User: The target is a bacterial cupin domain-containing protein.

Target sequence: MKIVRWDAAAHRFSPEKMQKVGLFSSERFFLDLYCLEPGQSQKPHAHDGSDKVYLVVEGRGRFRVAGEEQSLGAGEGVMAGAGDVHGIANDSEERLVVLTLMAPPPQ

Starting binder: GDDDDENDPAVVRFAERAVARASDDGDDDPDDFIVPDVDVDEVSPAALRYMRRMAARGSSKRARMYQALADQFERKLRARQ

Structure prediction before any mutation:
């Protein structure tokens, strides 16, 4: 049985760019923490064969999915389906932490 | 030698998933990727050898991602010992 911590002790940040903390990975999915200081972002992109789910754990961020944009805070989430252009920006003054699932992993 | 283990399709698939995970930011810029901080128990010695071999094949973004992955894993192995 593999057990992970995903509380504050597991979070990693850098002033240079957003960070990723790997929690679980298999041939069918990966699940990571994305950790963003204020002003950091993940550039818009798409995955032709994979769904991506963002669940906000801490803070608030701006999420773009398929031409729509929404500010989401802790306890809220969004899915980008296969082919949907999506991205995240931390436009707040607080750290943003997002649980991020992708299934299947891109090939 | 253990060459068959580093050419095992499961080892190759694991390494390729790790690269995809690192490059999941939509940018083809050679210097713009993020290697996830992963548990060292997820990477076998065969996967490390495969990653080093792929890193040595050129100077592409993919080769640099393999180098960064291999460097991270090796540091974690050393720290655990």
């Amino acid at each position: 049985m593999k057990i992970v911590r995903w509380d504050a002790a597991a979070h990693r940040f850098s002033p240079e760019k957003m960070q990723k903390v790997g929690l679980f990975s298999s041939e069918r999915f990966f699940l990571d923490l994305y950790c963003l200081e204020p002003g950091q972002s993940q550039k818009p992109h798409a995955h032709d064969g994979s769904d991506k789910v963002y669940l906000v754990v801490e803070g608030r961020g701006r999420f773009r999915v398929a031409g729509e944009e929404q500010s989401l805070g802790a306890g809220e989430g969004v899915m980008a389906g296969a082919g949907d252009v999506h991205g995240i920006a931390n436009d707040s003054e607080e750290r943003l932490v997002v649980l991020t699932l992708m299934a299947p992993p891109p090939q | 030698g253990d060459d068959d283990d580093e050419n095992d399709p499961a080892v190759v698939r694991f390494a390729e998933r790790a690269v995809a995970r690192a490059s999941d930011d939509g940018d083809d810029d050679p210097d713009d990727f993020i290697v996830p901080d992963v548990d060292v128990d997820e990477v076998s010695p065969a996967a490390l050898r495969y990653m080093r071999r792929m890193a040595a094949r050129g100077s592409s973004k993919r080769a640099r991602m393999y180098q960064a992955l291999a460097d991270q894993f090796e540091r974690k192995l050393r720290a655990r010992q």

All structures and binding effects here are computed predictions, not laboratory measurements.

What does A20W/R21I/D31E do to the binder?

Reply: It comes out behind the starting design in the prediction. The variant has no reliable placement, so its contacts are unknown. Originally, binder A20 rests on target P106, while binder R21 forms a salt bridge with target D32 and lies against F30. Losing that arginine is a plausible cause, but the swaps cannot be separated.

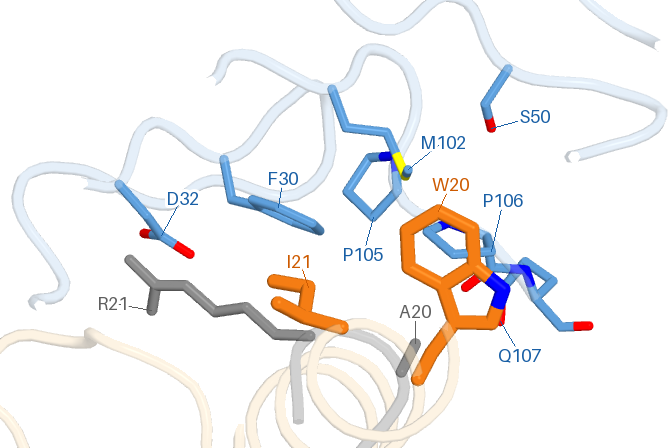
R21I and A20W are laid onto the earlier pose near target F30, D32 and P106, with old side chains gray, new ones orange and target residues blue. The close-ups each come from a single predicted structure, whose polar contacts are dashed; some don't hold up in repeat predictions, and the text doesn't count them.

User: What about D2E?

Reply: It scores level with the start, which remains the running best. Neither acid makes a lasting target contact from this binder loop position.

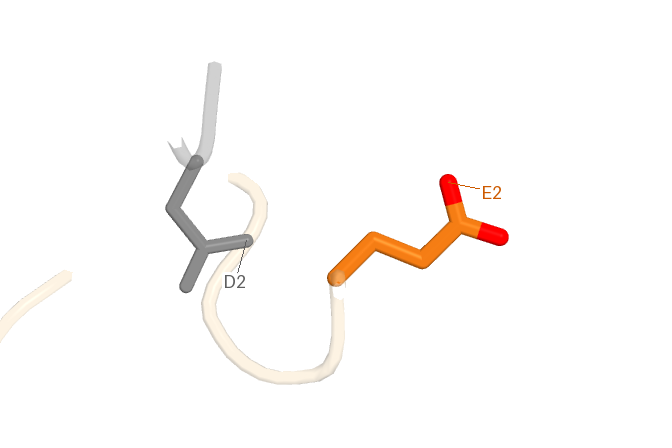
D2E is shown with the old binder laid onto the new pose and no target residue nearby.

User: How does R21N fare?

Reply: It is predicted to diminish binding sharply, and the binder finds no dependable pose. From the binder's first helix, R21 reaches target F30 and D32 and hydrogen-bonds to the backbone of F24. Asparagine probably lacks both the length and the positive charge for that job.

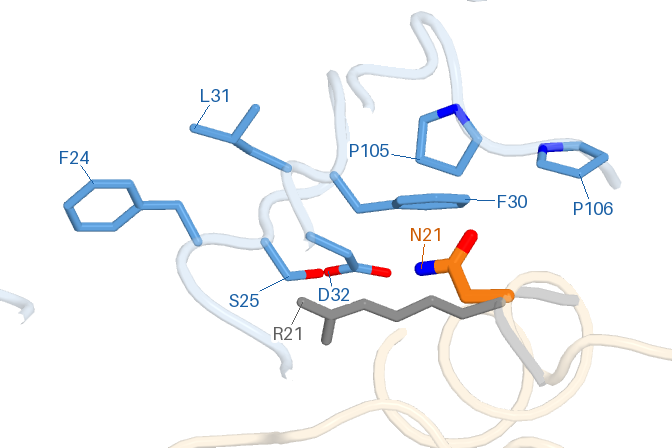
R21N is laid onto the earlier pose beside target F24, F30 and D32.

User: And D31G/D32N/V38S/K61A?

Reply: This variant outperforms the start in silico and becomes the running best. The pose shifts, and binder loop residue 32 trades a salt bridge with target K43 for packing against K17 and Q19 and hydrogen bonds to the backbone of M18 and K20. Binder S38 meets target K2, binder G31 only grazes target Q19, and binder A61 has no steady contact. A closer fit along the target's strand may explain the gain, though no single swap can be credited.

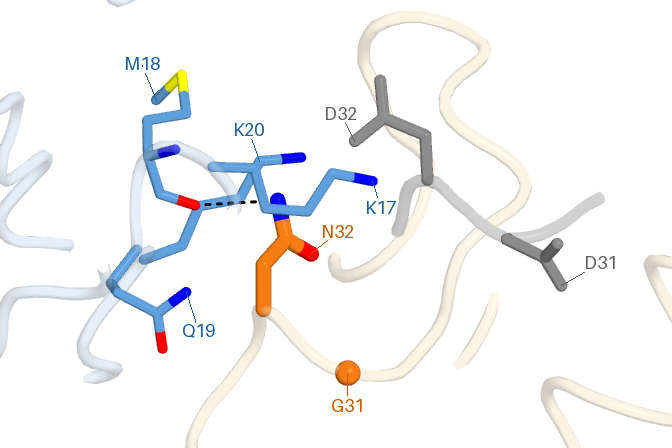
D32N and D31G appear by target K17, M18, Q19 and K20, with the old binder laid onto the new pose.

User: What happens with R17Y/R21G/D27S/D39K?

Reply: It scores far below the running best and cannot be placed with confidence. The swaps remove binder R17, which leans on target S26, E27 and P105, along with the salt bridges from binder R21 to target D32 and binder D27 to target K17. Given R21N, losing R21 may be enough by itself.

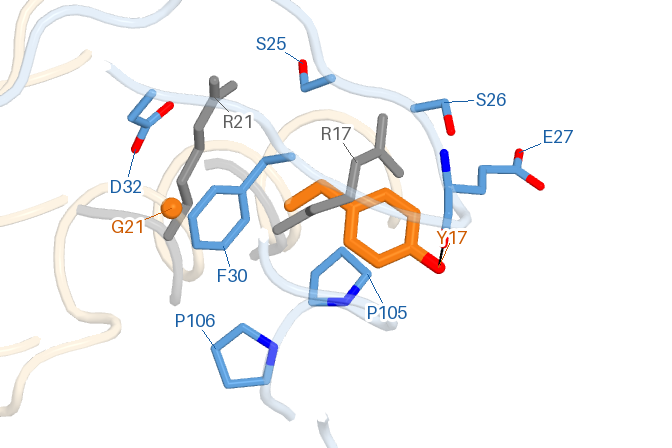
R21G and R17Y are shown with target S26, E27, F30 and D32.

User: What does D24V do?

Reply: It is predicted to boost binding and is carried forward. In the first helix, binder D24 forms salt bridges with target K20 and K52 and a hydrogen bond with Y34. Valine instead nestles against target F30, M102 and P106, while neighbouring binder D25 takes over the links to target Y34 and K52. The likely benefit is a division of labour, with valine covering a nonpolar patch and aspartate serving the polar groups beside it.

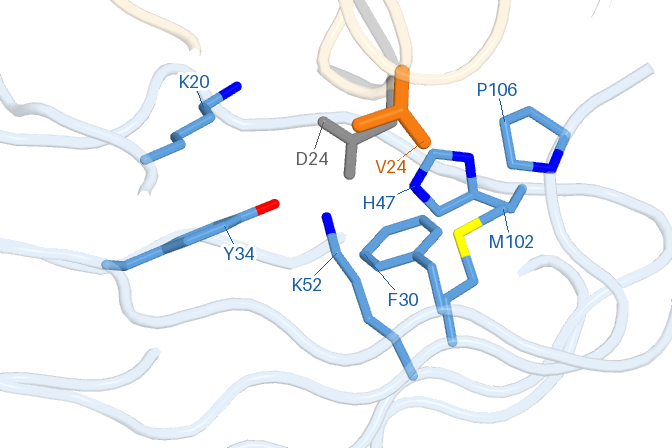
D24V is shown among target F30, Y34, K52, M102 and P106.

User: What about N32D?

Reply: It underperforms in silico, so N32 stays. Aspartate keeps the backbone pairing with target K20 and adds a salt bridge with K17, but loses the contact with Q19 and the hydrogen bond to the M18 backbone. Asparagine's amide can donate a hydrogen bond where aspartate's carboxylate cannot, which may matter here.

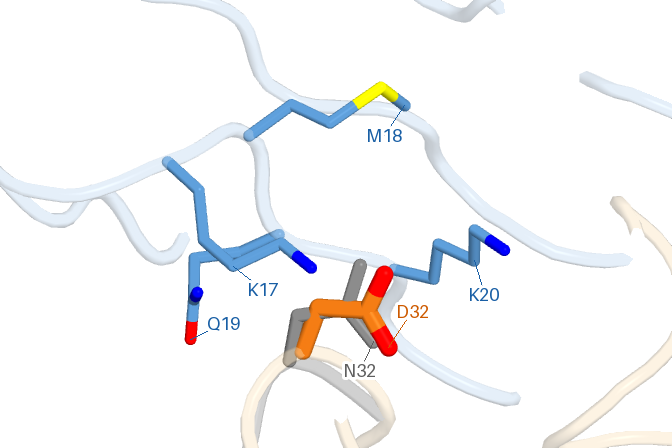
N32D sits beside target K17, M18, Q19 and K20.

User: How does D29E/P36A/D37E compare?

Reply: It comes out ahead in the prediction, and all three loop swaps are kept. Their own contacts do not explain why: binder residue 29 loosens against target K17, residue 36 still lies on target G22 and L23, and residue 37 remains unengaged. Elsewhere, binder R21 and D39 gain hydrogen bonds to the target's F24 backbone and S25 respectively, so the effect may be indirect.

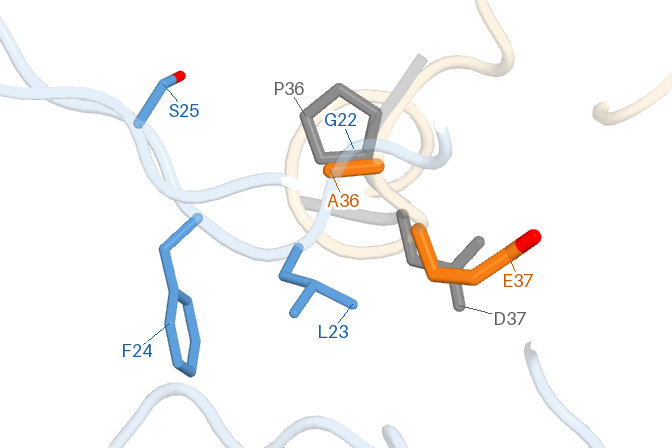
P36A and D37E are shown near target G22, L23, F24 and S25.

User: And D3E/S59K/L77R?

Reply: Predicted binding is essentially unchanged, and the running best stands. Binder positions 3 and 59, in loops, and 77, in the third helix, hold no steady contact with the target before or after.

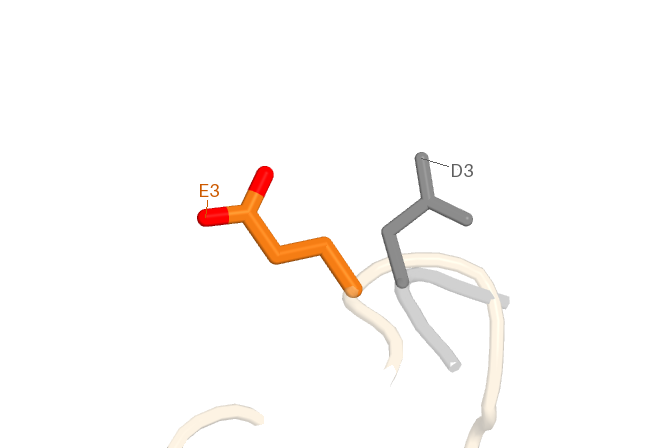
D3E is shown with no target residue close enough to draw.

User: What about D3E alone?

Reply: It scores about even with the running best and is not kept. The swap preserves the charge at a position that does not engage the target.

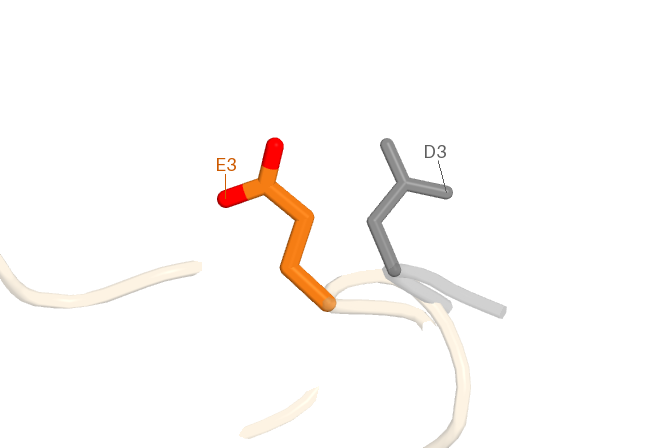
D3E appears in close-up without neighbouring target residues.

User: What does M65H do?

Reply: It scores above the running best and replaces it. Neither side chain makes steady target contact from the binder's third helix. Elsewhere, the backbones of binder R21 and A22 gain hydrogen bonds to target K20, while binder N32 loses its bond to target M18, among other changes. These mixed shifts offer no clear explanation.

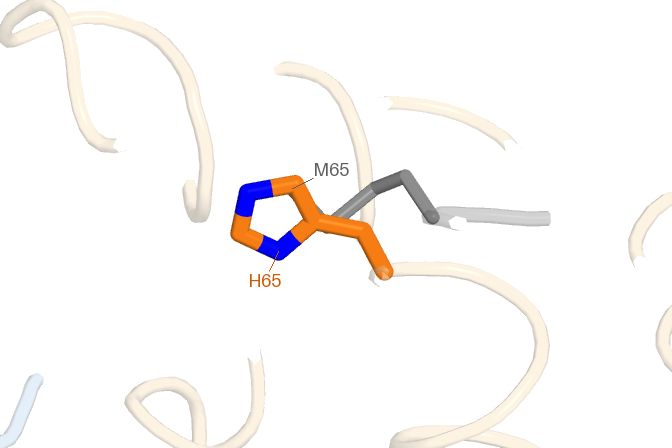
M65H is shown with no target residue within drawing range.

User: How does R17Q/N32R/A36Q fare?

Reply: It comes out far behind in the prediction. Binder Q17 only brushes target S26, where arginine packs, and binder R32 keeps asparagine's contacts with target K17 and K20. Binder Q36 adds hydrogen bonds to the target backbone at R5 and G22, yet binder D27 loses its salt bridge with target K20, and binder G31 its bond to target Q19. The loop may be disturbed, but the responsible swap is unclear.

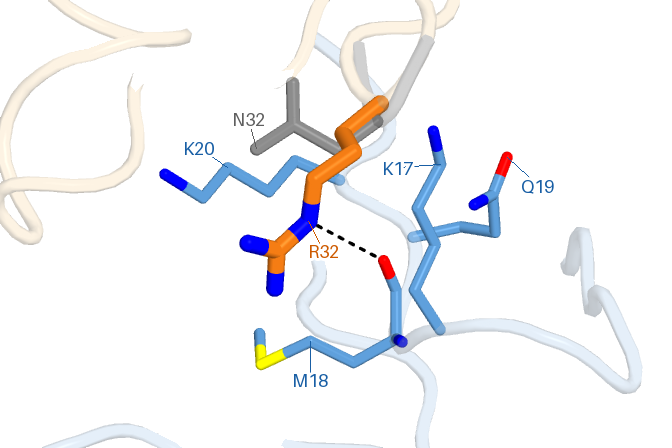
N32R is shown alongside target K17, M18, Q19 and K20.

User: What happens with A20R/V24D/S38D?

Reply: The variant underperforms the running best in silico. Binder R20 adds contact with target Q107, and binder D38 bonds to the target's R5 backbone. Binder D24 pairs with target K20 and K52 but gives up F30 and M102, while binder D25 loses its hydrogen bonds to target Y34 and H45. Undoing the earlier division of labour is a likely cost.

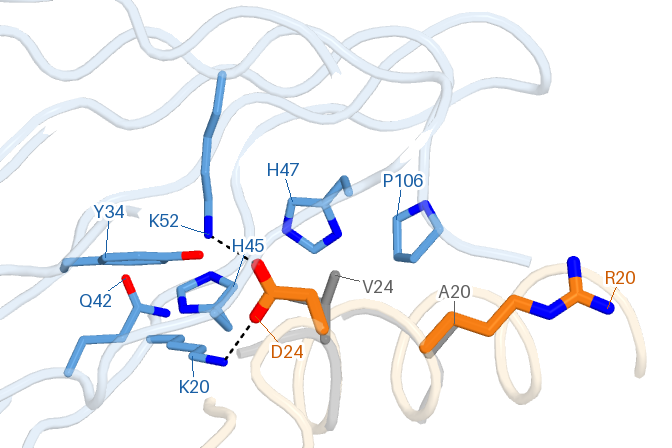
V24D and A20R appear with target K20, Y34, K52 and P106.

User: And D25G/D27N/F33P/D39E?

Reply: These swaps are predicted to diminish binding greatly, leaving no trustworthy pose. In the running best, binder D25 bridges to target K20 and K52 and hydrogen-bonds to Y34, Q42 and H45. Binder D27 and D39 pair with target K20 and K2 respectively, and binder F33 lies over target K20 and G22. Glycine removes a well-connected carboxylate and proline restricts the backbone, so several causes are plausible.

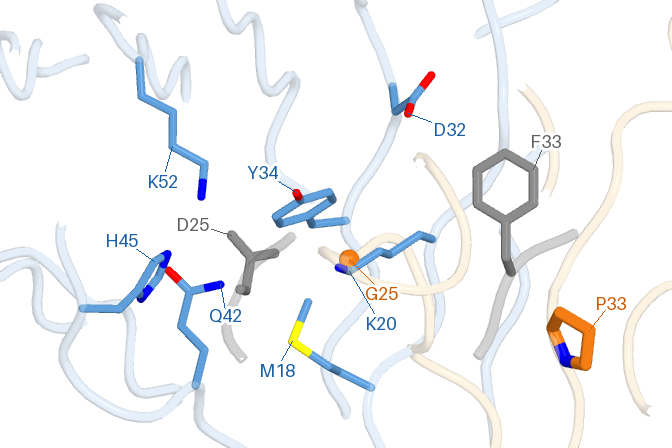
D25G and F33P are laid onto the earlier pose near target K20, Y34, H45 and K52.

User: What about V24D/E29D/S38V/S59G?

Reply: It scores below the running best. Binder D29 gains a salt bridge with target K17, binder residue 38 moves from target V4 to F24, and binder G59 remains unengaged. Binder D24 gives up target M102 and P106 and takes target Y34 from binder D25. This resembles the other V24D variant, though neither isolates that swap.

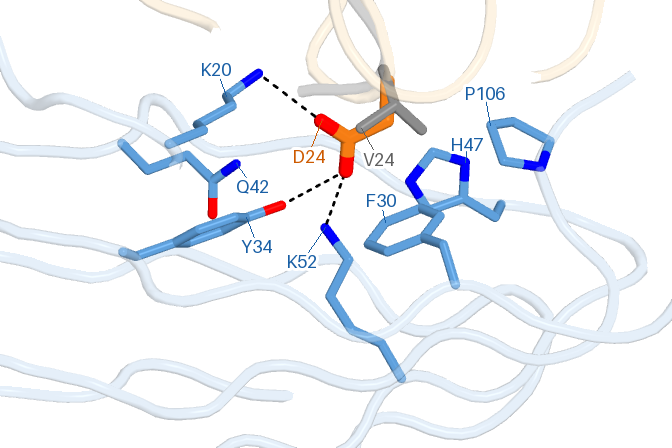
V24D is shown among target K20, F30, Y34, H47 and K52.

User: How does R17Q do by itself?

Reply: It comes out behind in the prediction. In the binder's first helix, arginine's packing against target S26 gives way to a hydrogen bond from glutamine to that residue's backbone. Binder R21 and G31 also lose backbone bonds to target K20 and Q19, though other bonds appear. The longer, charged arginine may seat the helix better.

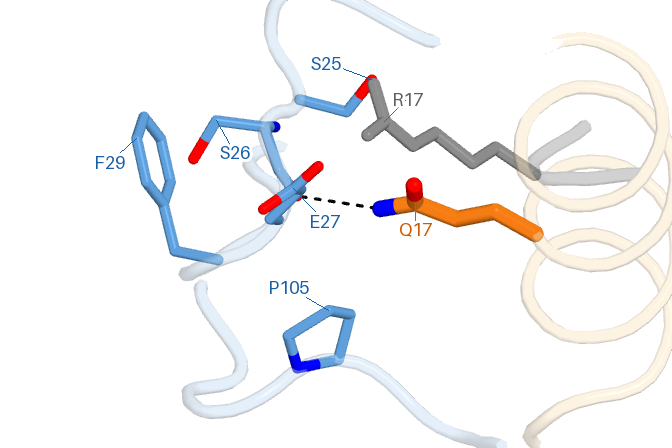
R17Q is shown near target S25, S26, E27 and P105.

User: And V24E?

Reply: It underperforms in silico, so valine stays. Glutamate forms salt bridges with target K20 and K52 and hydrogen bonds with Y34, Q42, H45 and H47. However, contact with target M102 disappears, and binder D25 loses its bonds to target Y34 and H45. As with aspartate, an acid here seems to compete for partners that D25 already serves, so a richer polar network need not help.

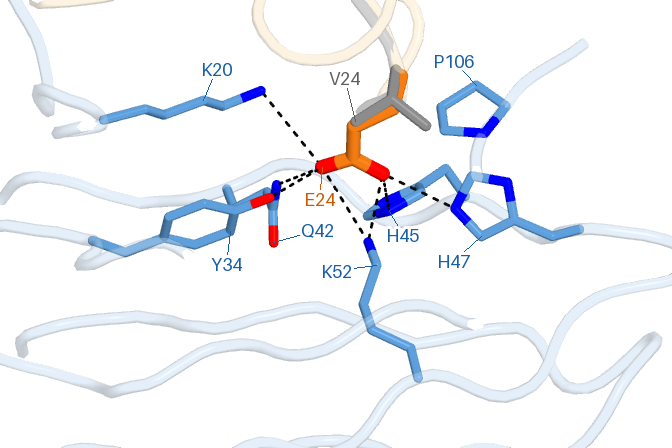
V24E appears among target K20, Y34, Q42, H45, H47 and K52.

User: What does F33A do?

Reply: It scores far below the running best. In the binder's loop, the F33 ring covers target K20 and G22, whereas alanine scarcely reaches K20. A broad ring suits lysine's hydrocarbon stem and the backbone exposed at a glycine, and losing that cover probably loosens the loop.

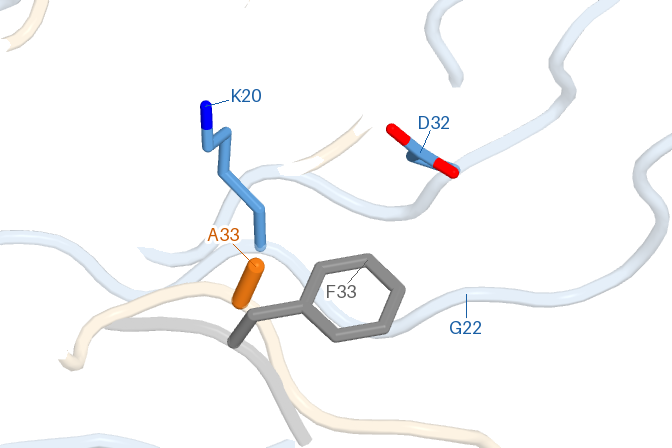
F33A is shown beside target K20, G22 and D32.

User: Which design is best overall?

Reply: The one carrying D24V/D29E/D31G/D32N/P36A/D37E/V38S/K61A/M65H. It comes out far ahead of the start in the prediction, with a confidently modelled interface.

Final binder: GDDDDENDPAVVRFAERAVARASVDGDDEPGNFIVAESDVDEVSPAALRYMRRMAARGSSARARHYQALADQFERKLRARQ

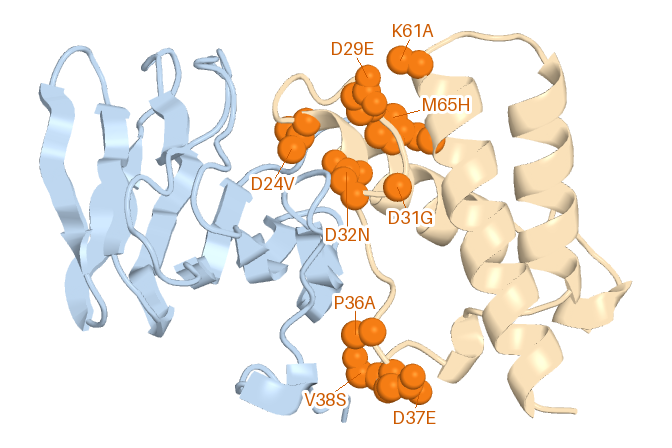
The whole final complex shows the target in pale blue and the binder in pale orange, with side chains that differ from the start as orange spheres.

User: What does this target want from a binder?

Reply: The predictions favor a helix followed by a loop that runs along a target strand. On the binder's helix, they favor a long, positive R21 against target F30 and D32, a nonpolar V24 against target F30, M102 and P106, and R17 beside target S26.

In the binder's loop, they favor aromatic F33 over target K20 and G22, and neutral N32 beside target K17. Binder D25 supplies an acid for target K20, K52, Y34, Q42 and H45, and binder I34 pairs with the target backbone at K20 and G22, though neither is tested alone.

The binder swaps to avoid are those that shorten and neutralize R21 or R17, strip the ring from F33, or put an acid at 24 or 32, even when it brings new salt bridges.